# Mutating a minibinder against a phage tail assembly chaperone

The target is a phage tail assembly chaperone from Nitrosomonas eutropha, possibly a single domain of it: MLISIESLKTQGGFSDKPVKRTITWRQSDEEFTGDVYVRPLSYASAVADLRSINDDLDPVASRIASSITDEQGKPIFTVQDITGEADPDRGALNGSLTIALLNVIAEVNGLGKQQS

The starting binder is a 69-residue minibinder with three helices: SRAFEILLSFMEEAYNSGNIDLVRKAYRALRRFVDRFKDDDDPAVIELREEFETRGTEALREFEEELSQ

The two are predicted to dock like this:
């Protein structure tokens, strides 16, 4: 297969179908449950990771911002939402929620072995 | 944890590029991320930070060693 924008769109290099997942997180001793959509990682994601790392940006926040969407594939979070820079009164995204988002991104992409 | 595997993947991508400086930059980026939650007592956060302090730091040493041969 020749690598191109067109072949990556067709062969899964650009995932256009977000995957629905239910996540649970805790805040202030309460448990919350919600649904998010997760865009599977692609070849372009790996290239963007290296550039984000090289430029001293926040690759983890960038991964969350690009991977977590609504049903239509529209990103829910900006990088600044996740780091807390968007609103000093609100602060960074809750730690439990952040972990839940990373877990679901890993799950959709087959990261994190579950074998005993 | 699955969350830790995401963190590790950034270092692995940097390692696969063959650039030791990118591996070090990746490690620093991950440390900044986990340090954002240093006072969070949620069990999942504590687990991730512990995994980073042990497995993440060991991965850095192993990648540096292999790239410096």
């Amino acid at each position: 297969m020749l690598i191109s924008i067109e072949s990556l769109k067709t062969q899964g290099g650009f995932s256009d179908k977000p995957v629905k997942r239910t996540i649970t997180w805790r805040q202030s001793d309460e448990e919350f449950t919600g649904d998010v959509y997760v865009r599977p990682l692609s070849y372009a994601s790996a290239v963007a990771d290296l550039r984000s790392i090289n430029d001293d940006l926040d690759p983890v926040a960038s991964r969350i911002a690009s991977s977590i969407t609504d049903e239509q594939g529209k990103p829910i979070f900006t990088v600044q939402d996740i780091t807390g820079e968007a609103d000093p009164d609100r602060g960074a995204l809750n730690g439990s929620l952040t972990i839940a988002l990373l877990n679901v991104i890993a799950e959709v992409n087959g990261l994190g072995k579950q074998q005993s | 944890s699955r969350a830790f595997e995401i963190l590790l993947s950034f270092m692995e991508e940097a390692y696969n590029s063959g650039n030791i400086d990118l591996v070090r930059k990746a490690y620093r980026a991950l440390r900044r991320f986990v340090d954002r939650f240093k006072d969070d007592d949620d069990p999942a956060v504590i687990e991730l930070r512990e995994e980073f302090e042990t497995r993440g730091t060991e991965a850095l040493r192993e990648f540096e060693e292999e790239l410096s041969q």

The site is largely helical. Target I53, P59, V60, I99 and L102 offer hydrophobic surface, with charged D49, D58 and R63 nearby. Binder helices 1 and 2 make most of the starting contacts.

All structures and binding effects here are model predictions, and none is an experimental measurement. Each variant is made from the running best, initially the starting binder, and its mutations are dropped unless it takes that place. Residues belong to the binder unless marked as the target's.

## L22->H, K25->L, F33->Y, D42->K

How does a variant with changes mostly in helix 2 fare?

Result: It ranks far worse. The model cannot place it reliably, so its contacts are unknown. Previously, L22 and K25 met target N54, and F33 lay against target V60, T98 and L102.

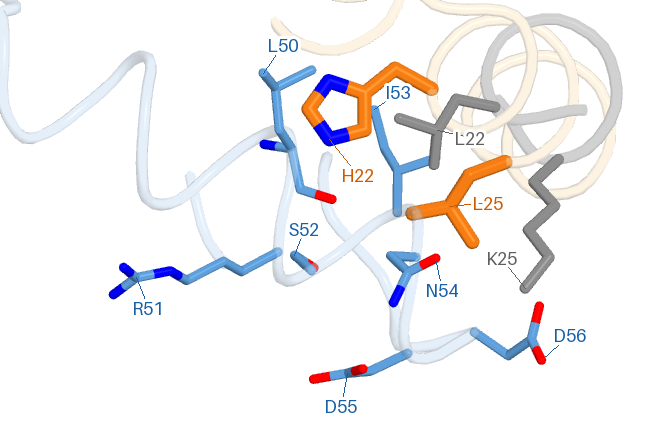
K25->L and L22->H, overlaid on the earlier pose near target I53 and N54, with old side chains gray, new ones orange and target residues blue. Dashes in these pictures mark polar contacts in a single prediction; the text goes by what most predictions agree on, which may be fewer bonds.

## A3->F, I6->V, F10->R, S17->L

What follows from these substitutions along helix 1?

Result: The predicted loss is large. V6 keeps target L111 but loses L102, I105 and A106. R10 trades hydrophobic contacts for a salt bridge to target D49, close to the like charge of target R63. F3 and L17 add nothing, so lost packing is a plausible cause.

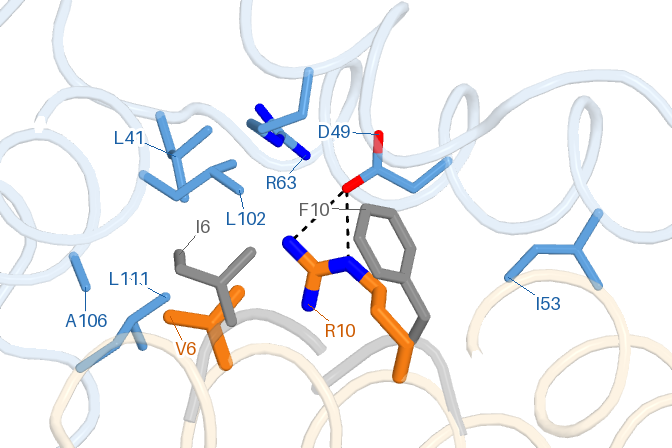
F10->R and I6->V with target D49, I53, R63, L102 and L111.

## F33->L, R36->M

What happens when both helix 2 residues become aliphatic?

Result: The variant is a much poorer predicted binder. L33 still reaches target V60, but no longer T98 or L102. Uncharged M36 cannot keep the salt bridge to target D58. Either loss could be responsible.

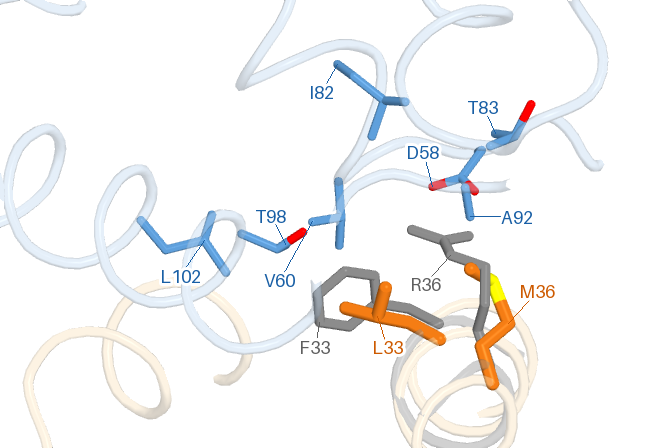
F33->L and R36->M with target D58, V60, T98 and L102.

## L7->M, L67->K

How do these changes in helices 1 and 3 affect the ranking?

Result: It is about unchanged, and the running best stays. M7 gives up leucine's contact with target V60, which therefore seems dispensable. Position 67 has no lasting target contact in either form.

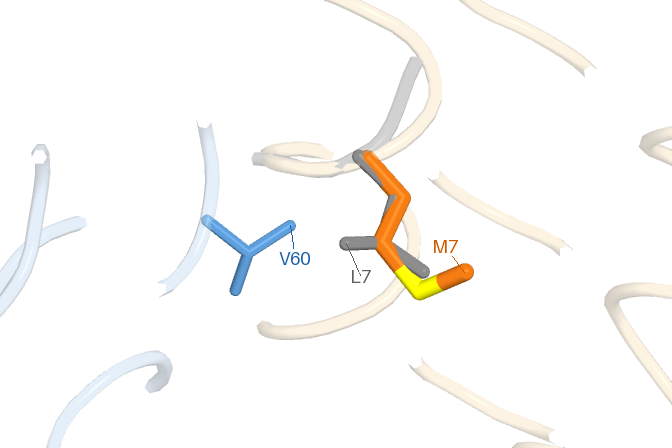
L7->M with target V60.

## R2->W, L7->I, E13->F, L30->Y

What does adding aromatic rings do?

Result: This variant ranks far worse. R2 lay along target N103, A106 and E107, whereas W2 only grazes N103. I7 leaves target V60, and F13 shifts to target L50. Y30 meets target P59 and V60 while F10 loses them, suggesting that the new ring displaces the old.

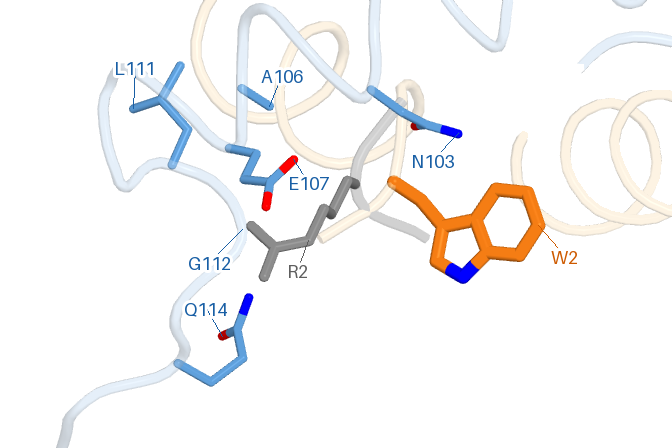
R2->W with target N103, A106 and E107.

## E5->L, F10->N, E13->K, R36->V

How does this redistribution of polarity and charge compare?

Result: It brings a predicted loss. L5 gains target L111 and K13 pairs with target D49, though near target R63. These additions apparently cannot offset N10 losing target D49, V60 and R63, and V36 losing the bridge to target D58.

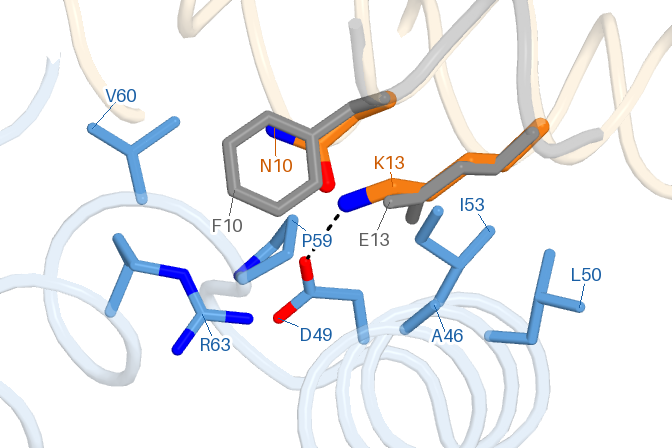
F10->N and E13->K with target D49, V60 and R63.

## R2->Y, F10->W, F33->M, L48->S

Where does a variant with both larger and smaller side chains rank?

Result: It ranks far worse. Y2 extends to target L111, G112 and K113, and W10 adds a hydrogen bond to target D49. However, M33 loses target T98 and L102, and S48 scarcely reaches target I99. That hydrophobic patch may matter more than the added contacts.

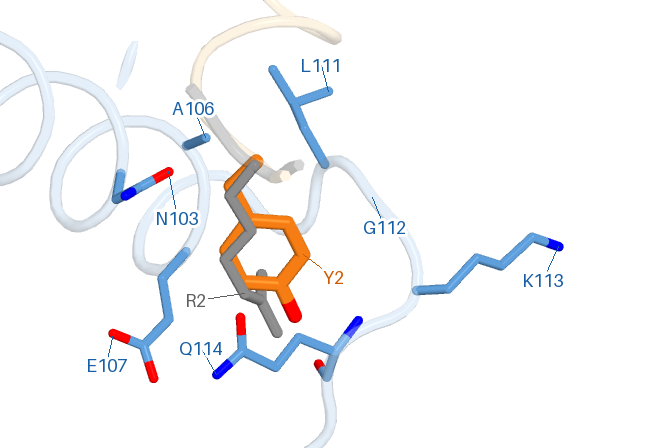
R2->Y with target N103, E107, L111 and K113.

## R2->L, A14->L, K25->Q, F37->W

What is the effect of these changes from the N-terminus through helix 2?

Result: A large predicted loss follows. L2 exchanges target E107 for G112, L14 meets target I53, and Q25 moves its backbone hydrogen bond from target N54 to I53. W37 adds target A92 and L93, while E13 loses target A46 and D49. These mixed shifts offer no clear explanation.

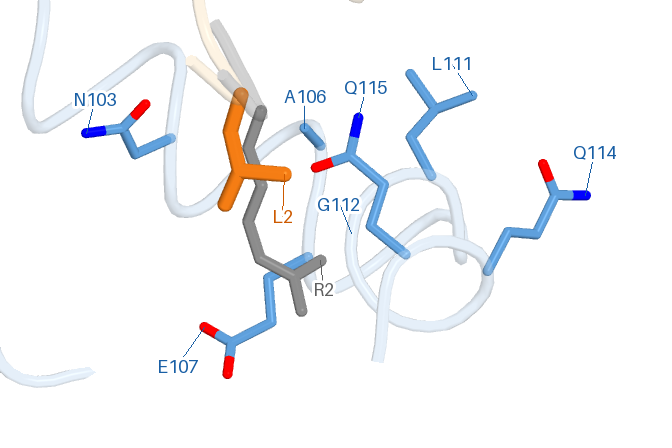
R2->L with target N103, A106, E107 and G112.

## R2->Q, F10->I, A14->N, R36->K

How does the binder respond to this set?

Result: It becomes a poorer predicted binder. Q2 preserves arginine's contacts, and N14 gains target L50 and I53. I10 retains only target P59 and V60, and K36 keeps the salt bridge but loses target T83 and A92. Thinner packing may explain the decline.

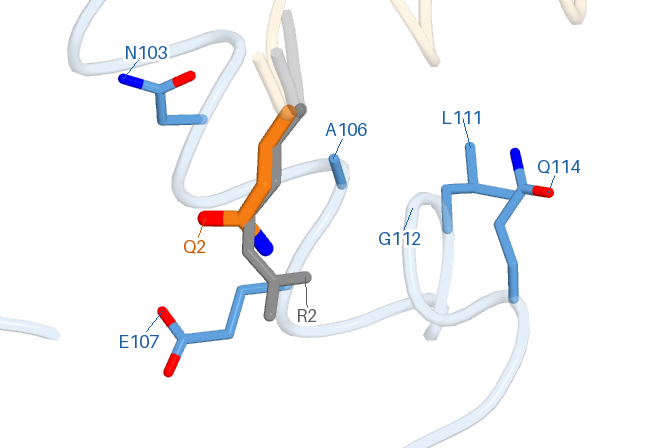
R2->Q with target N103, A106 and E107.

## F10->R, E13->W, L22->T, F33->V

What comes of moving aromatic bulk from positions 10 and 33 to 13?

Result: The variant ranks far worse. R10 bonds to target D49 and S52 but leaves V60, W13 touches only target A46, and T22 withdraws from target I53 and N54. V33 misses target T98 and L102. The new polar bonds seem insufficient to replace the packing.

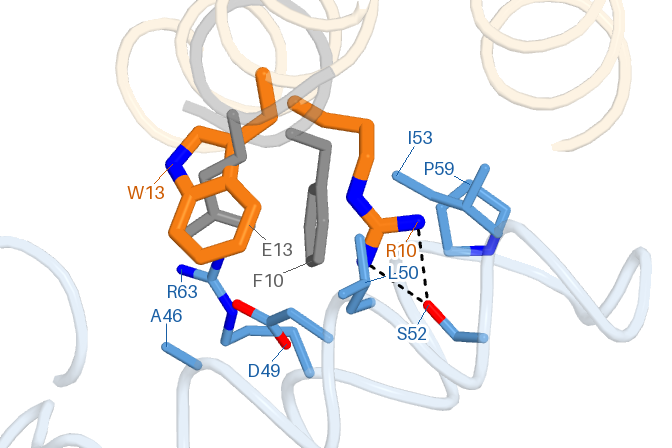
F10->R and E13->W with target A46, D49, S52 and I53.

## R2->I, S9->D

What do a hydrophobic residue at 2 and an acid at 9 do?

Result: They give a predicted gain, and this variant becomes the running best. I2 keeps target N103, A106 and E107 and adds a backbone hydrogen bond to N103. Where serine had no stable contact, D9 touches target L111 and forms a salt bridge with target R63, despite nearby target D49. Either mutation or both may help.

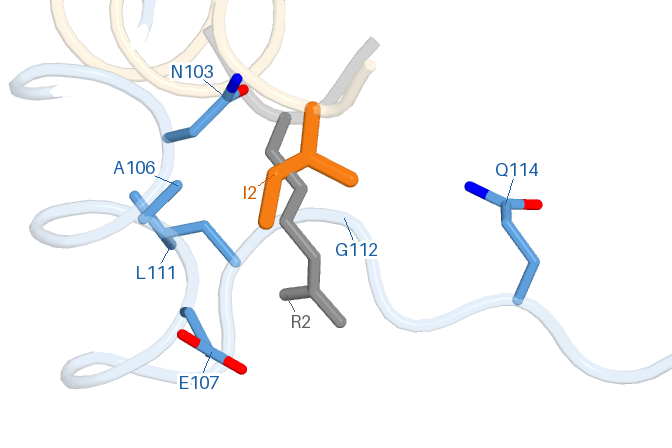
R2->I with target N103, A106 and E107.

## L22->E, R32->E, R36->Y, L48->I

How does making helix 2 more acidic play out?

Result: The predicted loss is large, and no reliable binding arrangement emerges. R32 had hydrogen-bonded to the backbone of target L57, and R36 had paired with target D58. Replacing both beside an acidic loop is plausibly unfavorable, though the changes at 22 and 48 may contribute.

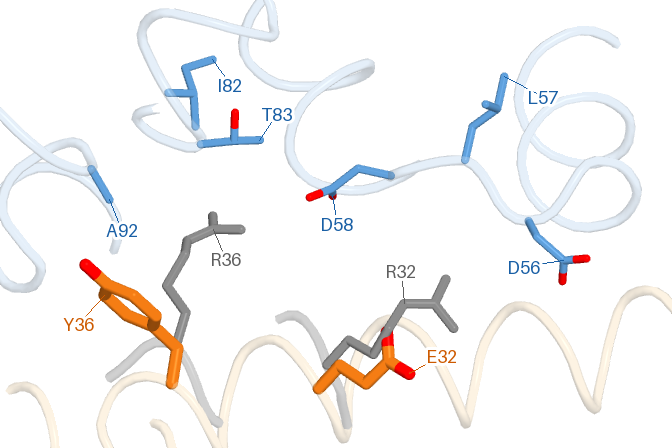
R36->Y and R32->E, overlaid on the earlier pose near target D56, L57 and D58.

## L7->M, F37->E

What happens when methionine at 7 accompanies an acid at 37?

Result: The variant ranks far worse. E37 keeps target G95 but loses T98, and M7 makes no lasting contact. Since L7->M was tolerated earlier, swapping the ring for a charge is the likelier cause.

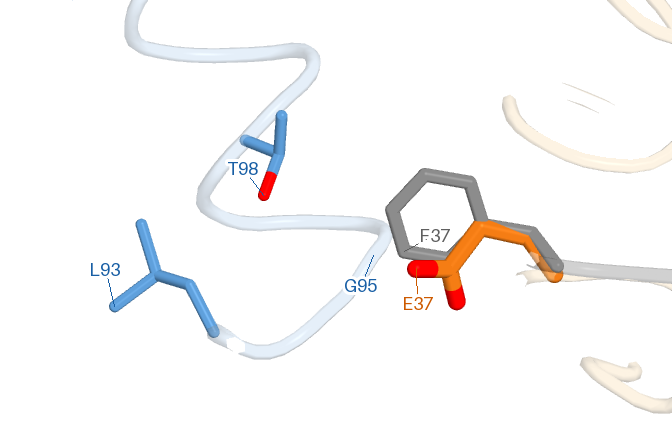
F37->E with target L93, G95 and T98.

## A14->V, F33->Q

How do valine at 14 and a polar residue at 33 compare?

Result: They make a much poorer predicted binder. V14 gains target I53, but Q33 holds only target V60, and A3 also leaves target L102. An amide probably covers this patch less well than a phenyl ring.

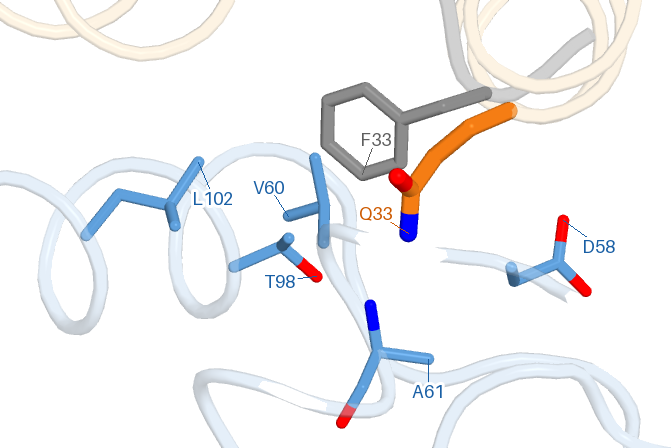
F33->Q with target V60, T98 and L102.

## I2->V, E5->Q, I6->A, R36->A

What does trimming side chains do?

Result: The variant ranks worse. V2 retains only target N103, Q5 only target G112, and A6 only target L102. A36 loses the bridge to target D58. The shorter side chains seem unable to span the same surface.

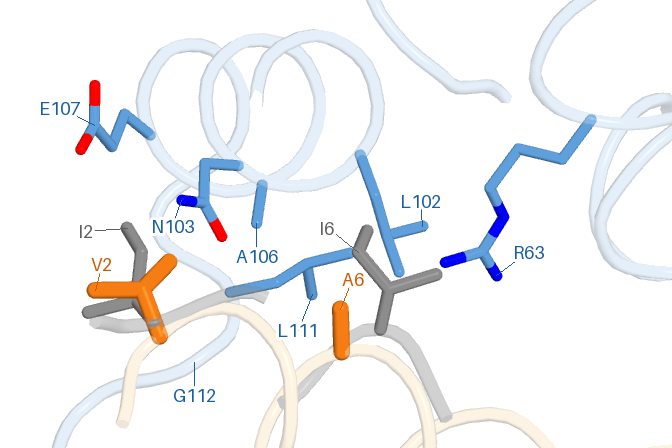
I6->A and I2->V with target R63, L102, N103 and A106.

## A14->M, R36->K

How does a longer residue at 14 combine with lysine at 36?

Result: The pair produces a large predicted loss. K36 still pairs with target D58 but loses A92. M14 reaches target L50 and I53, while I6 and E13 lose contacts. Bulk at 14 may shift helix 1, but the cause is uncertain.

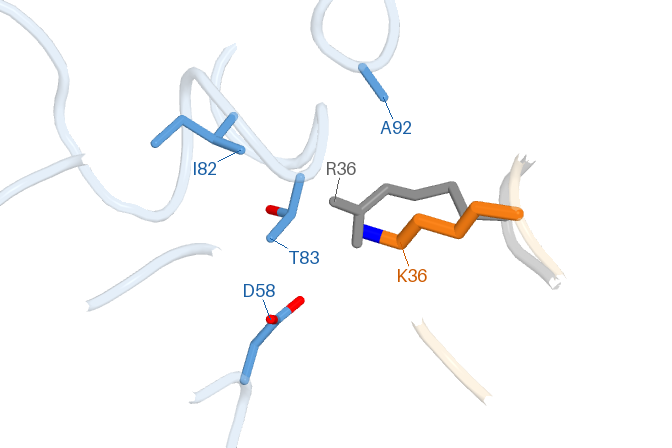
R36->K with target D58, T83 and A92.

## A3->L, F33->L

What is the effect of leucine at both positions?

Result: The variant ranks far worse. L3 moves from target L102 and N103 to I99, and L33 again loses target T98 and L102. Uncovering target L102 from both sides is a plausible cause.

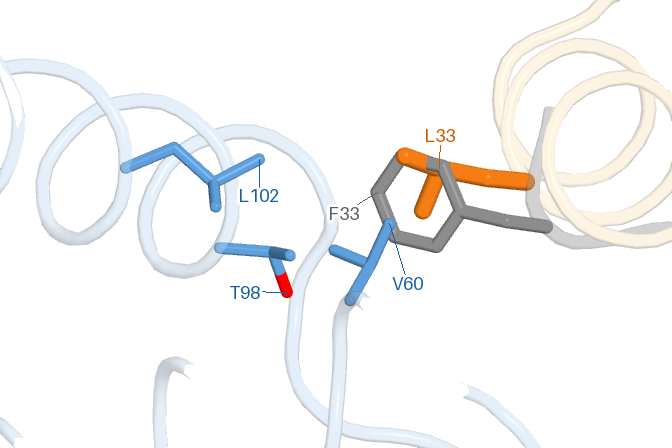
F33->L with target V60, T98 and L102.

## F10->L, E13->L, L30->T, A44->G

How does this combination across all three helices fare?

Result: It is a better predicted binder and becomes the running best. L10 keeps target D49, P59, V60 and R63, losing I53. L13 gives up a salt bridge to target R63, but adds target L50 and removes an acid beside target D49, possibly easing repulsion. T30 and G44 make only faint contact, and K25 gains a bridge to target D56. No mutation can be credited alone.

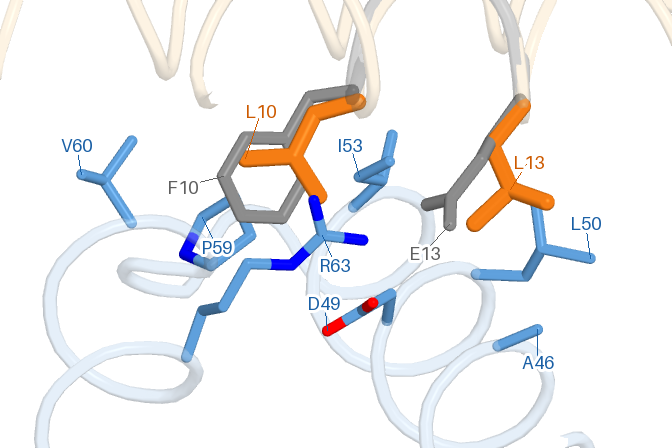
F10->L and E13->L with target A46, D49, L50, V60 and R63.

## The overall best design

Its sequence is: SIAFEILLDLMELAYNSGNIDLVRKAYRATRRFVDRFKDDDDPGVIELREEFETRGTEALREFEEELSQ

It carries R2->I, S9->D, F10->L, E13->L, L30->T and A44->G. It ranks far better than the start, and its interface is predicted with confidence.

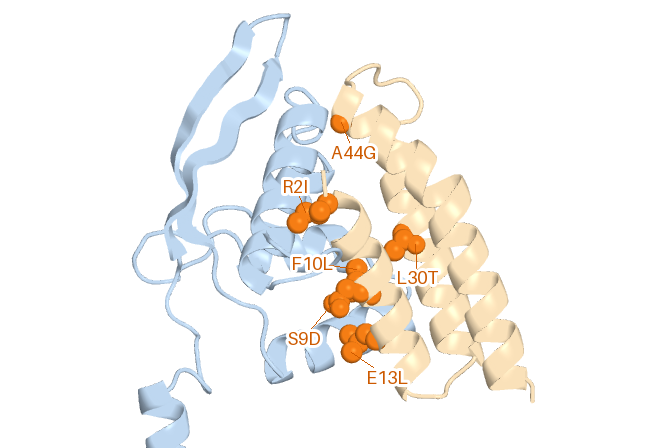
The final complex, with the target pale blue, the binder pale orange and the mutated side chains as orange spheres.

## What this target wants from a binder

Because mutations came in groups, these preferences are inferences. On helix 2, the predictions favor F33 across target V60, T98 and L102, F37 against target G95 and T98, and R36 paired with target D58. Every variant replacing any of these ranks worse, even with lysine at 36.

Around helix 1, they favor I2, A3 and I6 along target L102 to E107, an acid at 9 facing target R63, and leucines at 10 and 13 over target A46, D49, L50, P59 and V60. On helix 3, V45 and L48 supply hydrophobic cover for target I99.

The predictions disfavor polar residues at 10, shorter ones at 6, larger ones at 3 or 14, and acids facing target D56 and D58. Extra contacts elsewhere do not appear to compensate for uncovering target T98 and L102.